# Point mutations in a nanobody designed against a Bacillales LSM domain protein

The target is an LSM domain protein from Bacillales, and the sequence used may represent one domain of it. The binder is a nanobody (VHH), numbered sequentially along its chain rather than by an antibody scheme.

Target sequence: MGLWKYVQKRVQIVFNDGTVLEGFVHDYIDQEDTDFDYDEIIFTPDGGNMIAVGEDEIKQIHSI

Starting nanobody: QVQLVETGGGLVQAGGSLRLSCAASGRPISLYAMAWFRQAPGTEREFVALITTDGSTEYADSVKGRFVISRDNDKNMAYLQMNSLKSEDTAIYYCGAASERSIDGLLKASGYRYWGQGTQVTVSS

Co-folded model of the target and the binder:
Amino acid sequence: MGLWKYVQKRVQIVFNDGTVLEGFVHDYIDQEDTDFDYDEIIFTPDGGNMIAVGEDEIKQIHSI
Amino acid sequence: QVQLVETGGGLVQAGGSLRLSCAASGRPISLYAMAWFRQAPGTEREFVALITTDGSTEYADSVKGRFVISRDNDKNMAYLQMNSLKSEDTAIYYCGAASERSIDGLLKASGYRYWGQGTQVTVSS
Repeated sequence: MGLWKYVQKRVQIVFNDGTVLEGFVHDYIDQEDTDFDYDEIIFTPDGGNMIAVGEDEIKQIHSI
Repeated sequence: QVQLVETGGGLVQAGGSLRLSCAASGRPISLYAMAWFRQAPGTEREFVALITTDGSTEYADSVKGRFVISRDNDKNMAYLQMNSLKSEDTAIYYCGAASERSIDGLLKASGYRYWGQGTQVTVSS
């Protein structure tokens, strides 16, 4: 889903479990080059702490 | 990748205490919610406790007032202090890590992406 394009943007993330969070994407980690896991983003949800979110946990993501 | 390793399990008499440790490597646990689940033979993994990135905690009703979850982000460790142990606490205890989101999603084992191998806790009378 091209997570690298959201770096430094506000997004809405819909998780596979239906949870919806809005916040800021700080960085992108391409895991296929190092250990063949899914890509990840470093993301701060509004009112929360910085977390890692894996591509495999995301149902939808878009800029807001 | 996050690797999790539990230690501190063992045999203990009812009414006793144990402290479980979960050593993490690969990434800082500051990026994750951390939890303990347990599994007795013939059952599914049961939620025990979770601790959010900001230190807020949730507990299963069966362990409230007896167990305490904590985290030490500087050491990349999570812990479960278990007091007033009962025979029904006998299980394999697993440490889990997840992307932090709604608490409801984190009360289920399916909400956790990374797991340790488990450590056995056996409570004898």

The site consists of strands, neighbouring loops and a short helical stretch. It combines hydrophobic target residues (F15, M50, I51, A52) with acidic ones (D17, E40, D56, E57). In the starting design, binder L31 and Y32 of CDR1 lie against target A52, and T53 of CDR2 meets target N49. Binder R27, R101 and R113 form salt bridges with the acidic groups.

The structures are computed, and every binding outcome is inferred from them rather than measured. Each variant adds one mutation to the best design so far and is compared with that design.

## S102->N

Binder S102, in CDR3, only grazes target T19. With asparagine in its place, predicted binding is unchanged. N102 makes the same marginal contact, so exchanging small polar residues at this edge of the site seems to matter little. The starting design is retained.

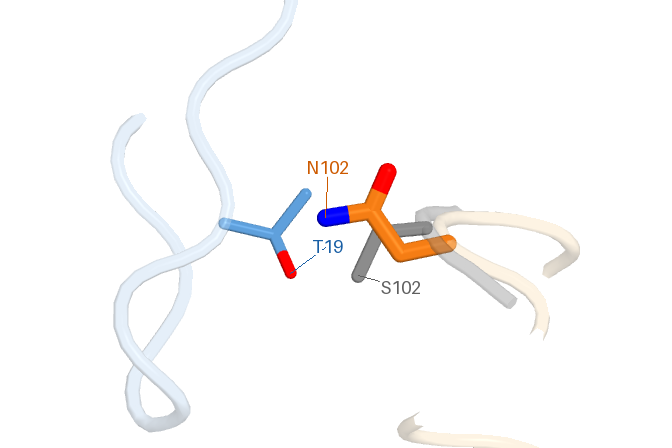
S102->N beside target T19, with the old side chain in gray, the new one in orange and target residues in blue. In every panel, a dashed line is a polar contact in that particular model; the discussion ignores those that don't recur across predictions.

## S99->R

Binder S99, in CDR3, hydrogen-bonds to target E57 and to the backbone of target A52. Arginine here is predicted to be deleterious, and serine stays. The variant cannot be placed on the target with confidence, so its contacts are unknown. Although acidic residues are nearby, a long side chain may not fit where serine sits so close to the target backbone.

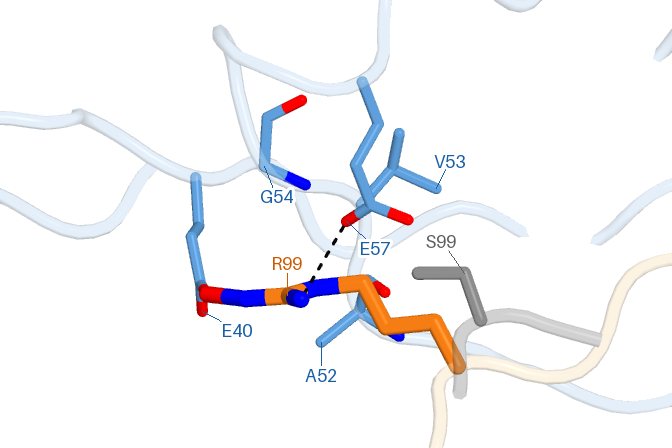
S99->R with target E40, A52, V53, G54 and E57.

## T53->S

Binder T53, in CDR2, rests against target N49 and hydrogen-bonds to it. Replacing it with serine is predicted to be neutral, and the mutation is not kept. S53 only brushes target N49 and I51. Elsewhere, binder R27 reaches target I29, L31 reaches target I42, and Y32 hydrogen-bonds to target E40, while binder L31, S99 and R101 each give up a contact. These changes may offset one another.

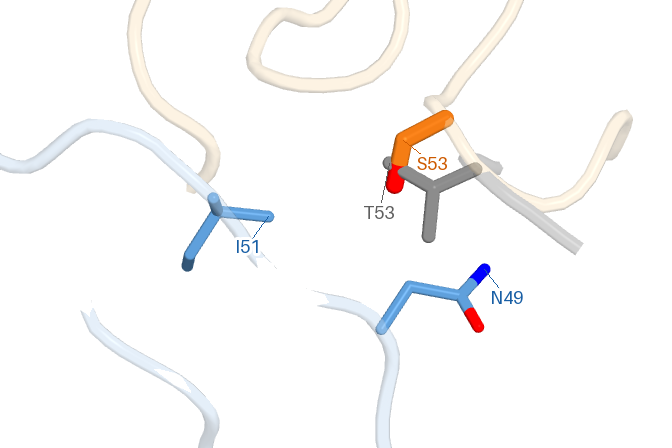
T53->S with target N49 and I51.

## D54->P

Binder D54, also in CDR2, has only a glancing contact with target N49. Proline gives a predicted loss and is discarded. No reliable binding arrangement emerges, and so slight an original contact does not explain the result. Proline restricts the backbone and removes its amide hydrogen, which could distort the CDR2 turn.

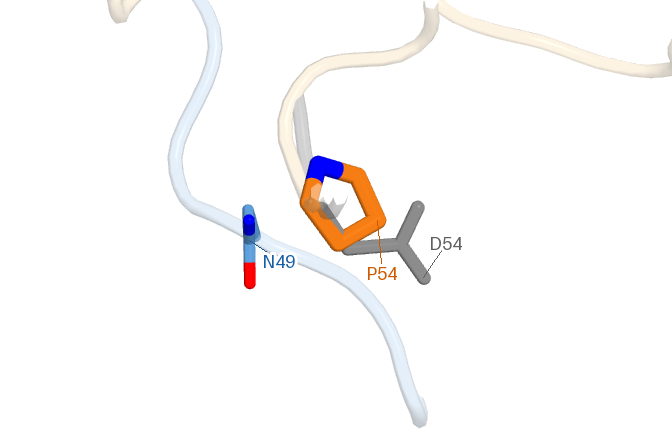
D54->P with target N49.

## Y114->L

Binder Y114, in CDR3, lies just within reach of target E40. Leucine leaves predicted binding unchanged, so tyrosine remains. L114 skims target Y38 instead, and new contacts form between binder V2 and target F36, binder R27 and target I29, and binder Y32 and target E40. In this pose, position 114 appears too peripheral to matter much.

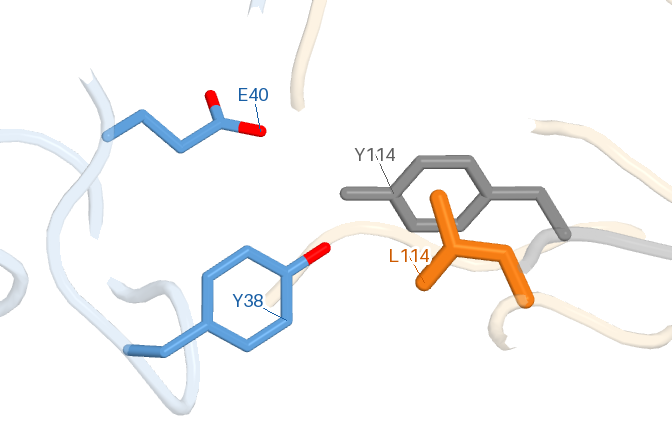
Y114->L with target Y38 and E40.

## E100->Y

Binder E100, in CDR3, makes scant contact with two hydrophobic target residues, L21 and I51. Tyrosine produces a large predicted gain, and this variant becomes the best design so far.

Y100 lies against target F15, I51 and V53, and its backbone hydrogen-bonds to that of target A52. The likely reason for the gain is that an aromatic ring covers a hydrophobic patch that a carboxylate suits poorly. Removing a negative charge near an acidic surface may also help.

The pose shifts as well. Binder T53 leaves target N49, and binder L31 loses its packing against target A52. The contacts of binder R27, L31 and Y32 with target I29, I42 and E40, respectively, appear here too, but they brought no net gain with T53->S, which points to the new ring as the main contributor.

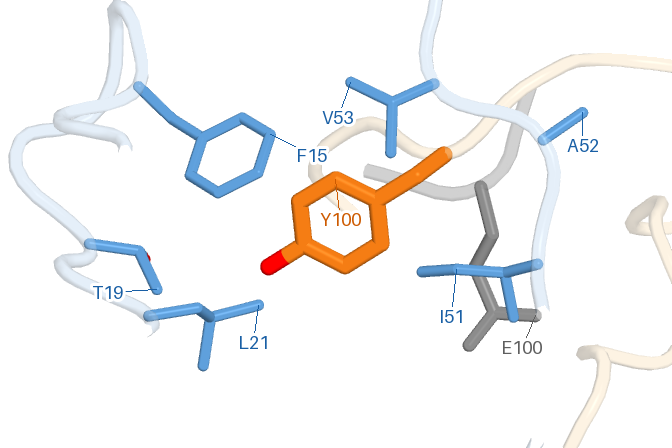
E100->Y, with the two binders superimposed, beside target F15, T19, L21, I51, A52 and V53.

## R101->Y

In the design carrying Y100, binder R101 of CDR3 forms salt bridges with target D56 and E57 and lies along E57. With tyrosine here, predicted binding is greatly reduced, and arginine is retained. The variant has no dependable pose. Tyrosine cannot form the salt bridges, and its rigid, bulky ring may be hard to accommodate beside the two carboxylates; this variant alone cannot separate those effects.

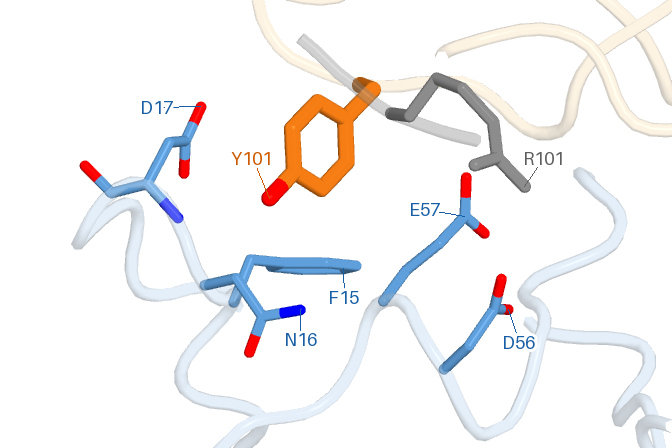
R101->Y with target F15, N16, D17, D56 and E57.

## S102->L

Binder S102 now rests against target D17. The predicted effect of leucine is negative, so the mutation is dropped. L102 still contacts D17, while binder R113 gains target F36 and binder R27 loses its salt bridge to target E40. A hydrophobic side chain is probably a poor neighbour for an aspartate. That fits the tolerance of polar asparagine, although asparagine was tried in the earlier pose.

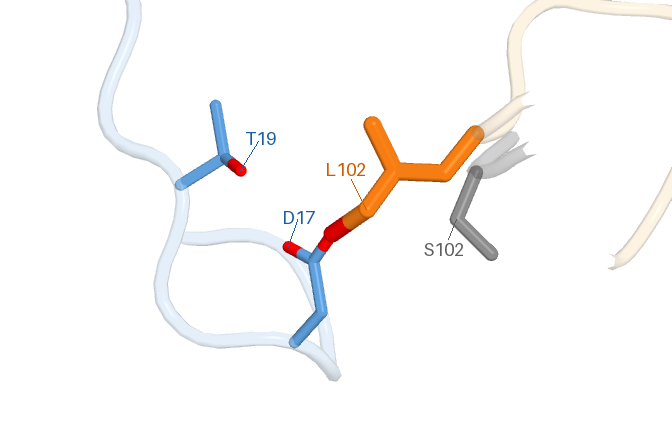
S102->L with target D17 and T19.

## R101->N

Asparagine now replaces binder R101, the salt-bridge partner of target D56 and E57. Predicted binding is unchanged, and the best design so far keeps arginine. N101 stays against E57 without either salt bridge, and binder R113 gains contact with target F36. The positive charge therefore seems dispensable, and the large predicted loss with tyrosine more likely reflects the size or shape of its ring.

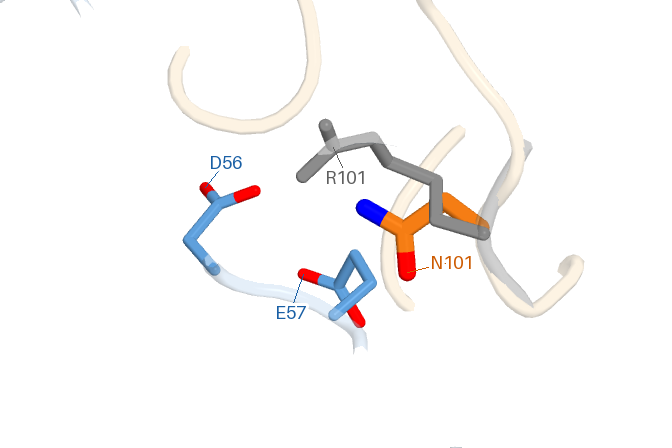
R101->N with target D56 and E57.

## Y32->F

Binder Y32, in CDR1, hydrogen-bonds to target E40 and sits against target A52. Phenylalanine, which lacks only the hydroxyl, is predicted to be deleterious and is not adopted. F32 preserves the A52 contact but cannot bond to E40, and a new contact between binder R113 and target F36 does not compensate. This suggests that the hydroxyl makes a useful contribution.

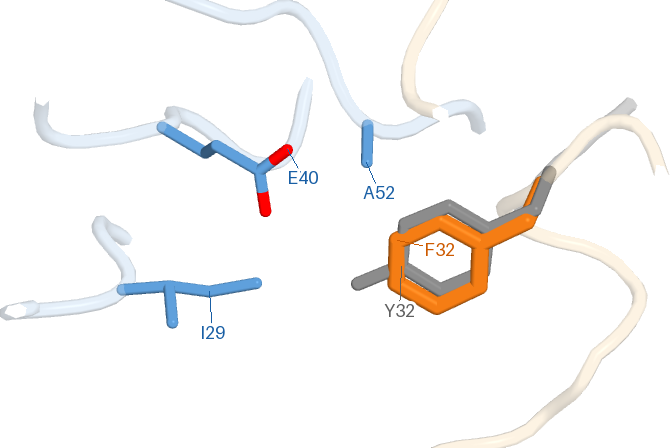
Y32->F with target I29, E40 and A52.

## L31->Q

Binder L31, in CDR1, lies against target I42, M50 and I51 and shares a backbone hydrogen bond with target A52. The predicted effect of glutamine is neutral, and leucine stays. Q31 keeps all of these contacts, while binder R27 loses its salt bridge to target E40 and touches target I42. The position apparently depends more on backbone placement and modest packing than on a strongly hydrophobic side chain.

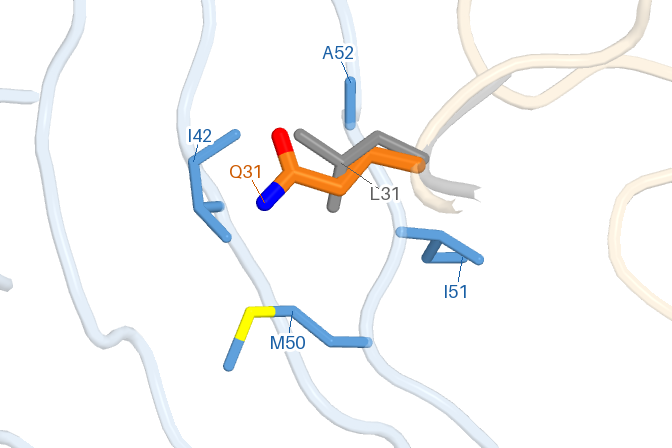
L31->Q with target I42, M50, I51 and A52.

## L31->P

Proline next replaces binder L31, with its contacts to target I42, M50 and I51 and its backbone bond to target A52. Predicted binding is improved, and P31 joins Y100 in the best design so far.

P31 retains every contact and also fits against A52. Its compact ring may hold CDR1 in a shape suited to the target strand. Proline has no amide hydrogen, but its carbonyl can still accept the backbone hydrogen bond. Binder R113 gains target F36 and binder R27 loses its salt bridge to target E40, but both changes also occur in neutral and deleterious variants, so they are unlikely to account for the gain.

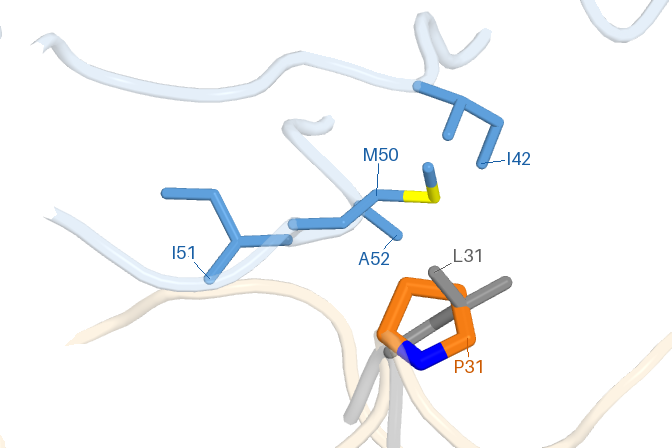
L31->P with target I42, M50, I51 and A52.

## S99->I

In the design carrying P31 and Y100, binder S99 nestles against target A52 and V53. Isoleucine results in a predicted loss and is set aside. I99 contacts target E40 and A52 but no longer V53. Its neighbour, binder R101, loses both the salt bridge to target D56 and its packing against target E57. Together with the arginine variant, this suggests a tight space in which larger side chains displace CDR3.

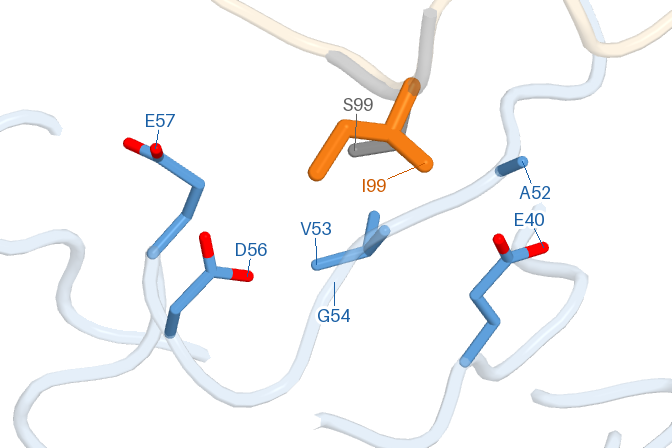
S99->I with target E40, A52, V53, G54, D56 and E57.

## Y32->K

Binder Y32 now lies against both target E40 and A52 and still hydrogen-bonds to E40. The predicted effect of lysine is strongly negative, and tyrosine is kept. The modelled placement is too uncertain for contacts to be assigned. Lysine could in principle pair with E40, but its flexible chain probably cannot replace the flat ring as a packing surface.

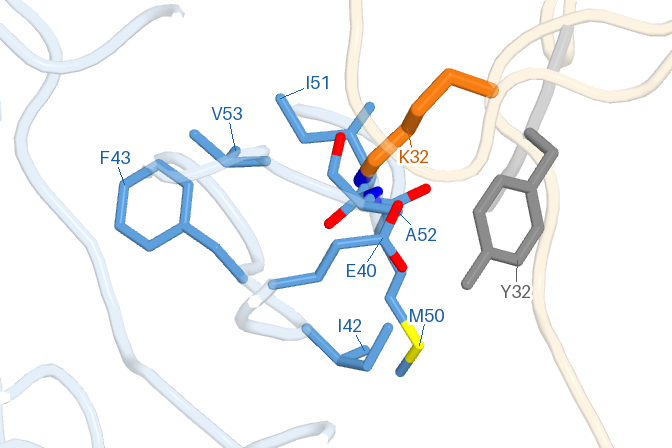
Y32->K, with the two binders superimposed, beside target E40, I42, F43, M50, I51, A52 and V53.

## Y100->L

Binder Y100 covers target F15 and I51 and makes a backbone hydrogen bond with target A52. Leucine reduces predicted binding, so Y100 remains. L100 loses all three interactions and lies against target E57 instead. CDR3 rearranges: binder S99 hydrogen-bonds to target E40 and the G54 backbone, while binder R101 moves onto target F15 and gives up both salt bridges. Hydrophobicity alone seems insufficient, and the reach and flat face of tyrosine probably anchor the loop.

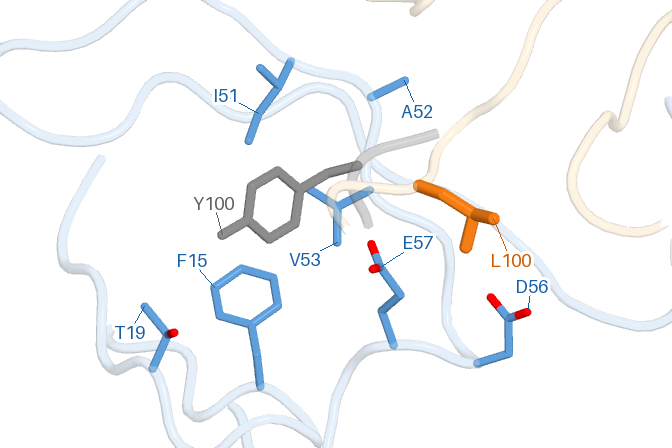
Y100->L with target F15, T19, I51, A52, V53, D56 and E57.

## Y32->R

Arginine replaces binder Y32, which contacts target A52 and hydrogen-bonds to target E40. The outcome is a predicted loss, and the mutation is not carried forward. R32 does form a salt bridge with E40 and still touches A52. However, binder P31 loses target I42, T53 loses target I51, and Y114 loses a hydrogen bond to target E40. All three substitutions at this position are consistent with a need for both the ring and the hydroxyl of tyrosine.

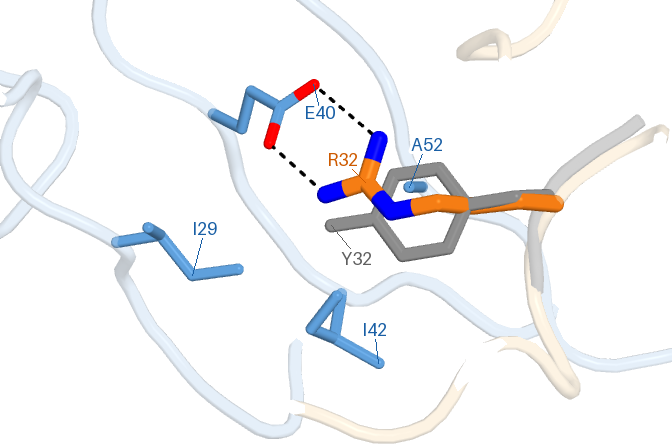
Y32->R with target I29, E40, I42 and A52.

## The resulting design

The best design overall carries L31->P and E100->Y. Its predicted binding is greatly improved over the start, and its modelled interface is of moderate confidence.

Final nanobody: QVQLVETGGGLVQAGGSLRLSCAASGRPISPYAMAWFRQAPGTEREFVALITTDGSTEYADSVKGRFVISRDNDKNMAYLQMNSLKSEDTAIYYCGAASYRSIDGLLKASGYRYWGQGTQVTVSS

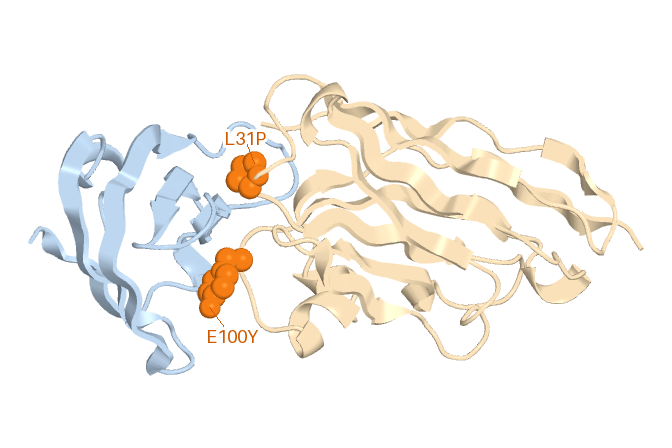
The final complex, with the target in pale blue, the binder in pale orange and the side chains that differ from the start as orange spheres.

## What the predictions favor for this target

The interface centres on the target strand around I51 and A52, where binder positions 31 and 100 both make backbone hydrogen bonds. The predictions favor tyrosine at 100 to cover target F15 and I51, and proline at 31 against target I42, M50, I51 and A52. They also favor tyrosine at binder position 32, with its ring against target A52 and its hydroxyl bonded to target E40, and a small residue such as serine at 99.

Around this centre, polar residues suit the acidic rim. Arginine or asparagine serves at binder position 101, and small polar residues at 102. Binder R113 pairs with target E40 and D56, and binder R27 with target D27, although neither arginine was mutated.

The predictions disfavor bulk at binder position 99, glutamate or leucine at 100, tyrosine at 101, leucine at 102 and proline at 54. Adding positive charge simply because the target is acidic is also best avoided: basic residues at 32 and 99 reduce predicted binding, even where a salt bridge forms.